The surface that this minibinder covers on SarZ, an HTH-type transcriptional regulator from the Bacteroidota/Chlorobiota group, is a largely helical patch of aromatic and aliphatic side chains bordered by charged ones.

Target sequence: MNNIFQLTTENSSGLLLLQVTNLWQREIKKILQPFDLTHPQFMILASIYWFSLKKEEITQVLLSNFTQIDPMTTSQIVRNLEKKTFIIRKEHQTDTRAKIVKMTDKGEDCIKKAIFEVEEFDKRFFAKLNGKQSDFNQILQQLLI

Starting binder, 63 residues: SRFDDFFQSMLRRALGAAEFERIRREYAGHSEDEIQTALIRRLNAQVENRASSSPFSFFALFQ

Here is the predicted structure of the unmutated complex.
Amino acid sequence: MNNIFQLTTENSSGLLLLQVTNLWQREIKKILQPFDLTHPQFMILASIYWFSLKKEEITQVLLSNFTQIDPMTTSQIVRNLEKKTFIIRKEHQTDTRAKIVKMTDKGEDCIKKAIFEVEEFDKRFFAKLNGKQSDFNQILQQLLI
Amino acid sequence: SRFDDFFQSMLRRALGAAEFERIRREYAGHSEDEIQTALIRRLNAQVENRASSSPFSFFALFQ
């Protein structure tokens, strides 16, 4: 049978990437649900935690640039994390984009546990590559250039 | 850890490869924590300079 699509799923890297991404994201959402975090909220909170370990001032504009999440979405996520008492915000005197963000003890406890569970899942998910994960990562990094 | 590698990749993308590599060369022989701190400080400085000169920075004064 002649298929008007020149590529099948097995031969289309883009379609395979989409299917793997959707599978991976579905499982990540399940892992994060007990922590009351969406995936973007997890990424922002994990970034805040990582910066706090370096004892550097953390602003919303730093988070937006670091994560590549737009300023409006970053602000919405930060407000949500503050509402959950995972962080606190302090006003910058002259620049609302430079609002200072600080981790709370509750936020730190939550993100440390969430990172552990996400890392354990990531190990299980990519274990299917049977020792080829390093090569896979190199290929992915080539695509990110 | 995998997350530490991921965050360094994010720093490289945010700073740009040239600036990231320049700082790593400048801090050759320092601990990884010192290098990461220097990278973060550079990114923070770049971000603050853009925020200071942007229309949104000026807009914030009228809140």

The binder's first helix lies across target residues M43, A46, S47, W50 and F66. Its third helix runs from the target's W50, F51 and K54, past a loop bearing E56 and E57, to V61, L62 and N65. All structures and binding changes described here are computational predictions, not experimental observations. Each design is made from the best so far, called the reference, and is compared with it. Substitutions always refer to the binder.

## Design 1: R50K

In the binder's third helix, R50 forms a hydrogen bond with target N65. With lysine in its place, the design ranks about the same and is not adopted. K50 finds no stable partner, which suggests that the bond contributes little.

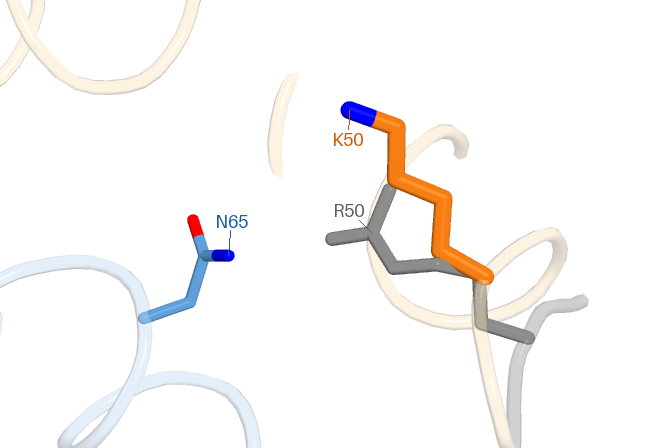
R50K beside target N65, with the old side chain in gray, the new one in orange and target residues in blue. Throughout, dashed lines are the polar contacts of just the one model drawn; only those that persist from model to model count as bonds in the text.

## Design 2: N44K

Binder N44, also in the third helix, only grazes target E57, T59 and L62. N44K is predicted to strengthen binding greatly and becomes the reference.

The lysine forms a salt bridge with target E56, donates a hydrogen bond to the backbone of E57 and lies against L62. Binder V47 also gains contact with L62, while binder Q36 stops packing against target K54. Length and charge probably work together here: lysine's hydrocarbon stem can cover the leucine while its amino group reaches the acidic loop.

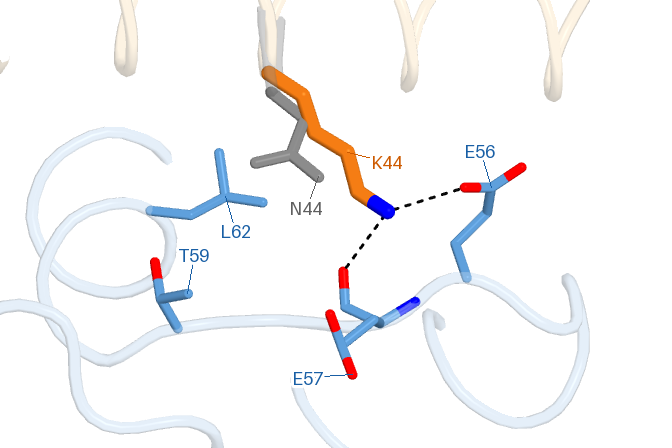
N44K with target E56, E57, T59 and L62.

## Design 3: R13Q/I40N/L43Q

In the first helix, binder R13 rests on target Q68. In the third, I40 sits against target W50, F51, K54 and E56, and L43 against L62 and F66. The triple substitution ranks far worse and is discarded.

No reliable binding pose emerges, so new contacts cannot be assigned. Placing polar amides against a hydrophobic surface at positions 40 and 43 is a plausible cause, though neither change is tested alone.

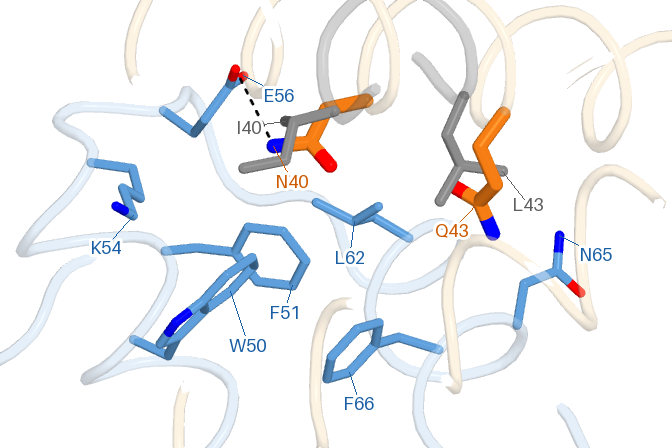
I40N and L43Q with target W50, F51, K54, E56, L62, N65 and F66.

## Design 4: T37S/K44R/R50A

Binder T37 lightly touches target E56, K44 engages E56, E57 and L62, and R50 bonds to N65. This design underperforms in silico, leaving the reference unchanged.

R44 keeps the lysine's interactions, S37 brushes target K54 and E56, and A50 has no lasting contact. Since R50K loses the same hydrogen bond without penalty, the contacts do not readily explain the decline.

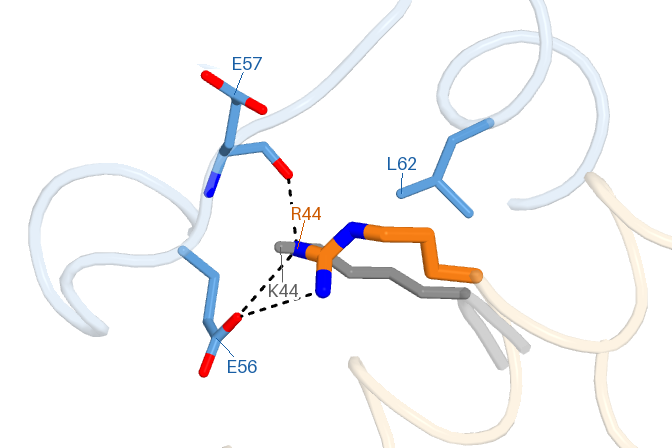
K44R with target E56, E57 and L62.

## Design 5: A45E/P55S/F59D

Binder A45, P55 and F59 all belong to the third helix, and none touches the target consistently. The calculation favors their joint replacement, and all three substitutions are carried forward.

E45 and D59 remain out of contact, S55 just reaches target R97, and binder R50 loses its bond to N65. The benefit may therefore arise within the binder, since removing a proline can regularize a helix and polar side chains suit positions facing solvent.

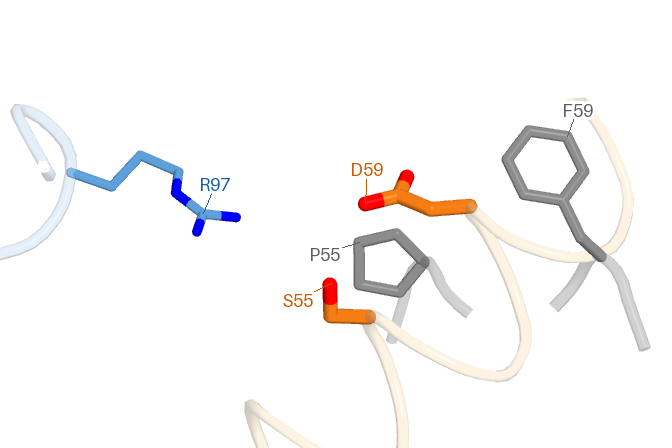
P55S and F59D with target R97.

## Design 6: Q8E/T37V/V47I

Binder Q8, in the first helix, has no persistent partner. T37 skims target E56, and V47 packs against target V61, L62 and N65. The combination outperforms the reference in silico and replaces it.

E8 now brushes target W50, V37 lightly touches K54 and E56, and I47 keeps the valine's partners. Elsewhere, binder D33 gains a salt bridge to target K54, Q36 packs against W50, and R50 recovers its bond to N65. The larger isoleucine may fill its site more fully, but the gain belongs to the three substitutions as a group.

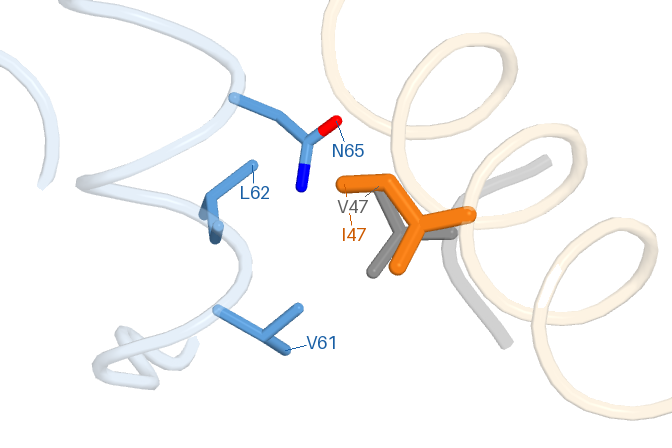
V47I with target V61, L62 and N65.

## Design 7: F6L/F7L/I40V

In the first helix, binder F6 covers target M43, and F7 sits among A46, S47, W50 and F66. Binder I40 contacts target W50, F51, K54 and E56. These substitutions are predicted to weaken binding and are not kept.

L6 loses M43, L7 retains only W50 and F66, and V40 no longer reaches K54. Binder D4 also loses a salt bridge to K54, although binder F3 gains contact with target A46 and a backbone hydrogen bond to E119. Each replacement is hydrophobic but smaller, so incomplete packing is a likely explanation.

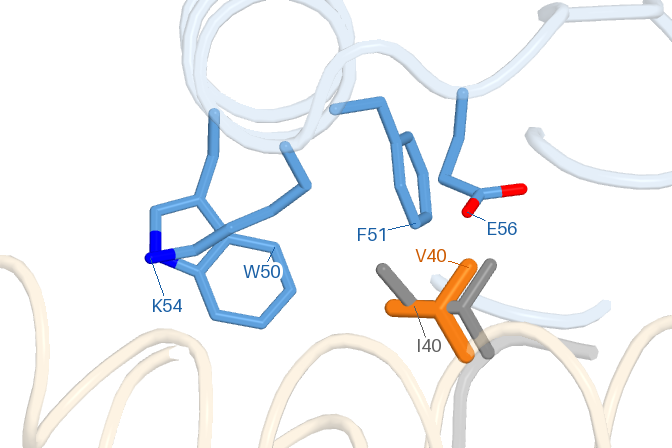
I40V with target W50, F51, K54 and E56.

## Design 8: F6A/F7Y/R50Q

Here binder F6 on target M43 and F7 in the site beside W50 change together with R50, the partner of target N65. The design ranks worse and is set aside.

Y7 preserves the phenylalanine's contacts, whereas A6 and Q50 make no stable ones. Binder M10 also loses contact with target M43. Uncovering that methionine may be costly, although a penalty from the tyrosine hydroxyl cannot be excluded.

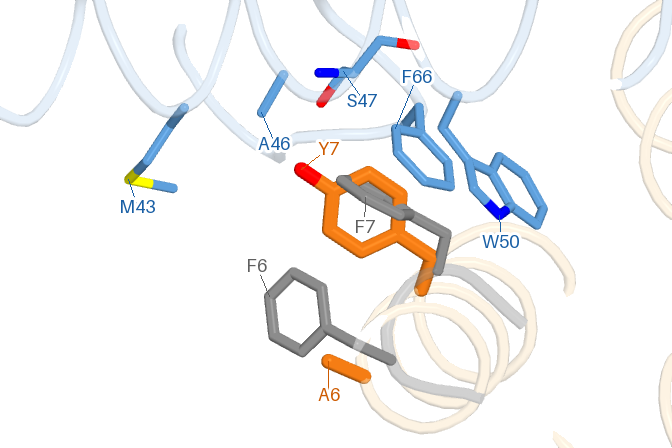
F7Y and F6A with target M43, A46, S47, W50 and F66.

## Design 9: R13K

Binder R13 makes only glancing contact with target Q68 and L144 in the current reference. R13K leaves predicted binding essentially unchanged, so arginine stays. The lysine lies against Q68, and either long, basic side chain appears acceptable at this edge of the interface.

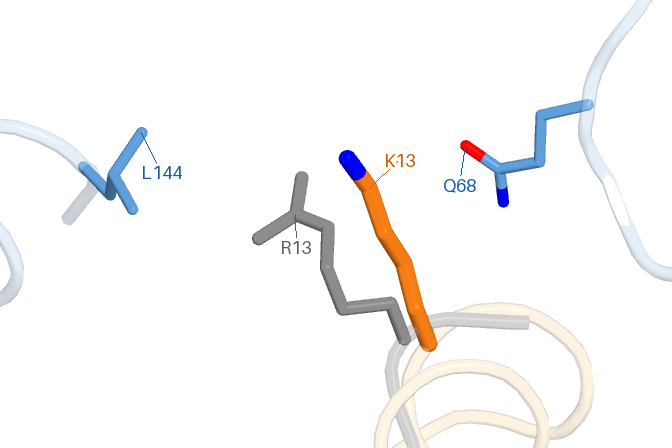
R13K with target Q68 and L144.

## Design 10: F6Y/E8R/L11N

Along the first helix, binder F6 contacts target M43, E8 brushes W50, and L11 packs against W50 and F66. The calculation strongly disfavors this design, and the reference stands.

Y6 still covers M43, but R8 has no steady partner and N11 keeps only F66. Binder F3 shifts from target Y49 and W50 toward E119, and binder R41 stops packing against E56. Asparagine is a poor match for an aromatic surface and may loosen the helix from W50, though the added hydroxyl and the charge reversal could also contribute.

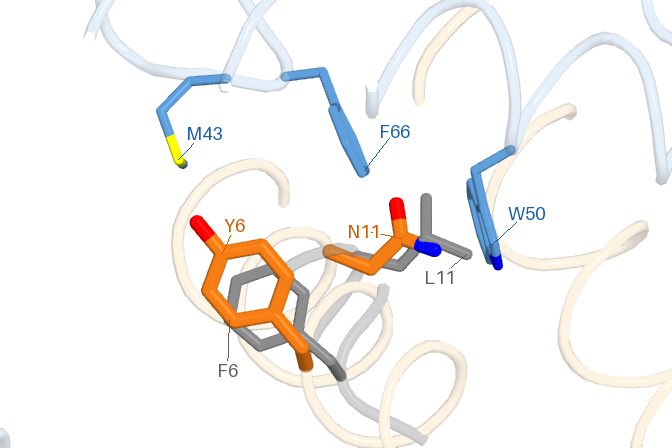
L11N and F6Y with target M43, W50 and F66.

## Design 11: F3M/M10L/V37G

Binder F3 lies against target Y49, W50 and I115, and M10 spans M43, F66 and T67. V37 lightly touches target K54 and E56. The design underperforms in silico and is dropped.

M3 loses I115, L10 keeps only F66, and G37 just grazes E56, against which binder R41 no longer packs. The first helix thus covers less of the target, and glycine may also destabilize the third.

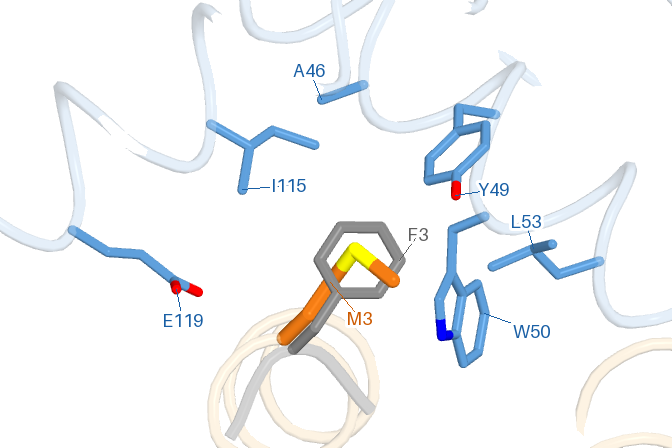
F3M with target A46, Y49, W50, L53, I115 and E119.

## Design 12: A51R

In the third helix, binder A51 is in marginal contact with target R97. The arginine variant ranks level with the reference and is not retained. R51 forms a salt bridge with target D95 but also brings its positive charge close to R97, so attraction and repulsion may cancel.

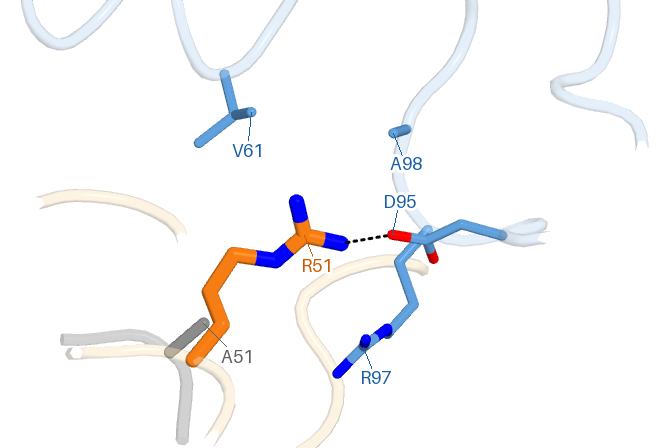
A51R with target V61, D95, R97 and A98.

## Design 13: I23V

Binder I23 lies in the second helix and has no regular contact with the target. The calculation is indifferent to I23V, and isoleucine remains. Valine likewise stays clear of the target, and the binder seems to tolerate the missing methylene group.

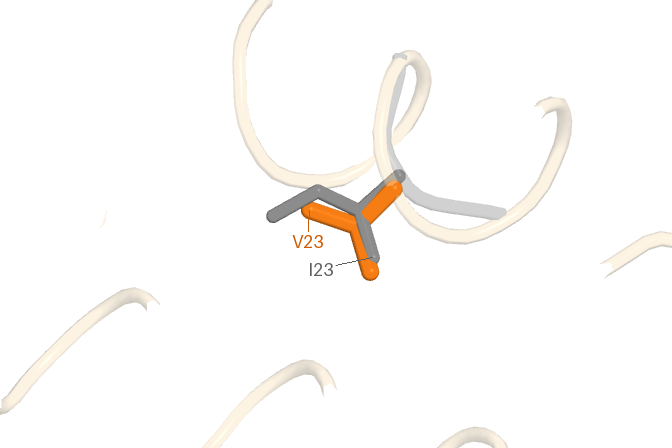
I23V, with no target residue near enough to be drawn.

## Design 14: F7M

Binder F7 occupies the site formed by target A46, S47, W50 and F66. Methionine here is predicted to strengthen binding, giving a new reference.

M7 keeps all these partners, while binder F3 gains contact with target A46 and a backbone hydrogen bond to E119. A flexible, unbranched chain may fit the site more comfortably than a ring while retaining the reach that leucine lacks. The same F3 contacts appear in the lower-ranked design 7, so they do not guarantee improvement.

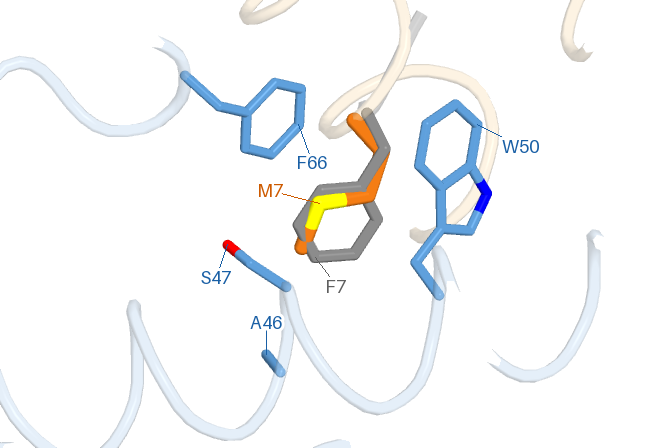
F7M with target A46, S47, W50 and F66.

## Design 15: R41I

Binder R41, in the third helix, packs against target E56 and forms a salt bridge with it. R41I makes no appreciable difference in silico and is not carried forward. Isoleucine only brushes E56. The bridge may be dispensable because binder K44 already pairs with that glutamate.

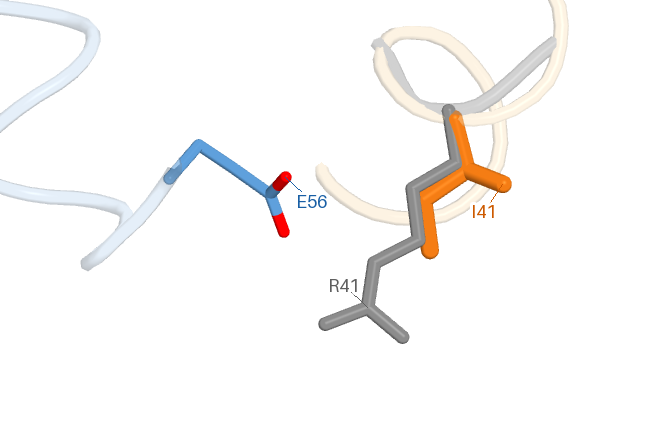
R41I with target E56.

## Design 16: F58D

Binder F58, late in the third helix, has no stable contact with the target. F58D ranks about the same, and the reference is kept. The aspartate also stays out of contact, consistent with a position outside the interface. Binder R2 gains packing against target K123 without evident benefit.

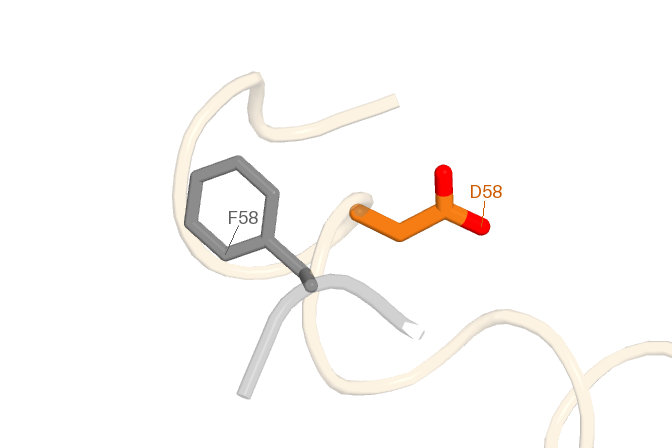
F58D, with the old binder superimposed on the new pose and no target residue near enough to be drawn.

## Design 17: F3R/A14G/K44Y

Binder F3 contacts target A46, Y49, W50 and I115, and makes a backbone hydrogen bond with E119. A14, in the same helix, skims target N65, F66 and Q68, while K44 engages E56, E57 and L62. This combination is predicted to weaken binding greatly and is rejected.

The calculation yields no trustworthy pose. Introducing a charge at a hydrophobic site, placing glycine in a helix and removing the lysine's salt bridge could each contribute, but their effects cannot be separated.

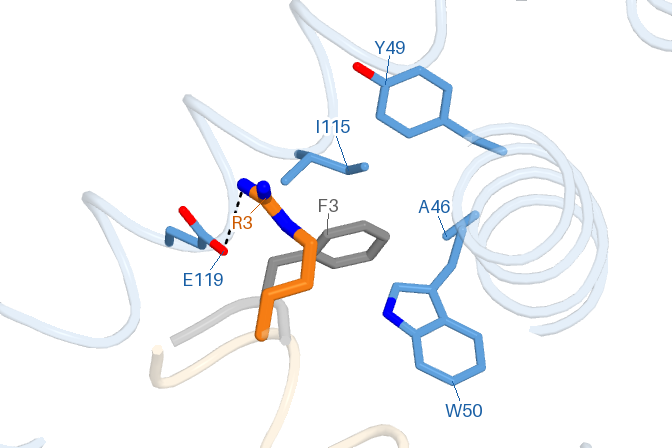
F3R with target A46, Y49, W50, I115 and E119.

## The resulting binder

Design 14 is the best overall. It carries F7M/Q8E/T37V/N44K/A45E/V47I/P55S/F59D, ranks far better than the starting binder and has a confidently predicted interface.

Final sequence: SRFDDFMESMLRRALGAAEFERIRREYAGHSEDEIQVALIRRLKEQIENRASSSSFSFDALFQ

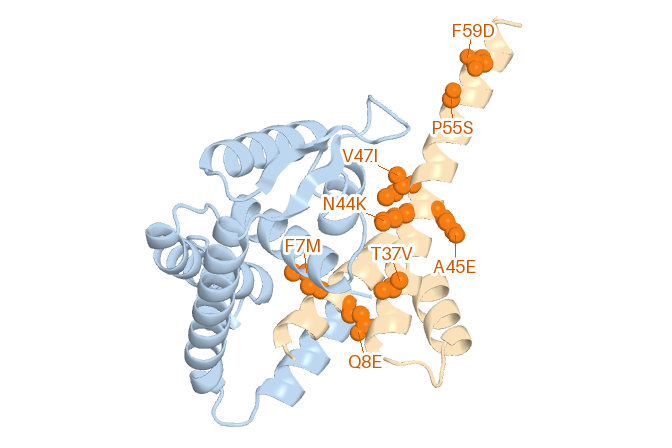
The final complex, with the target in pale blue, the binder in pale orange and side chains that differ from the start as orange spheres.

## What the target asks of a binder

The predictions favor broad hydrophobic coverage of the target's W50, F66 and their neighbors. The binder's first helix supplies this through F3, F6, M7, M10 and L11, with methionine preferred to phenylalanine at position 7. The third helix adds the aliphatic I40, L43 and I47, extending coverage to target F51, L62 and N65.

The clearest single gain comes from lysine at binder position 44, which pairs with target E56 and bonds to the backbone of E57 while covering L62. Binder D33 and Q36 provide polar partners for target K54. By contrast, the salt bridge from binder R41 and the hydrogen bond from R50 each appear dispensable, and positions 13, 23, 51 and 58 tolerate the substitutions tried.

The calculation disfavors designs that shrink the hydrophobic contact residues or make them polar or charged, and both designs that put glycine in a helix rank worse, although all this evidence comes from combined substitutions. It also suggests avoiding reliance on a new salt bridge where the target holds a like charge close by, as it does at D95 and R97.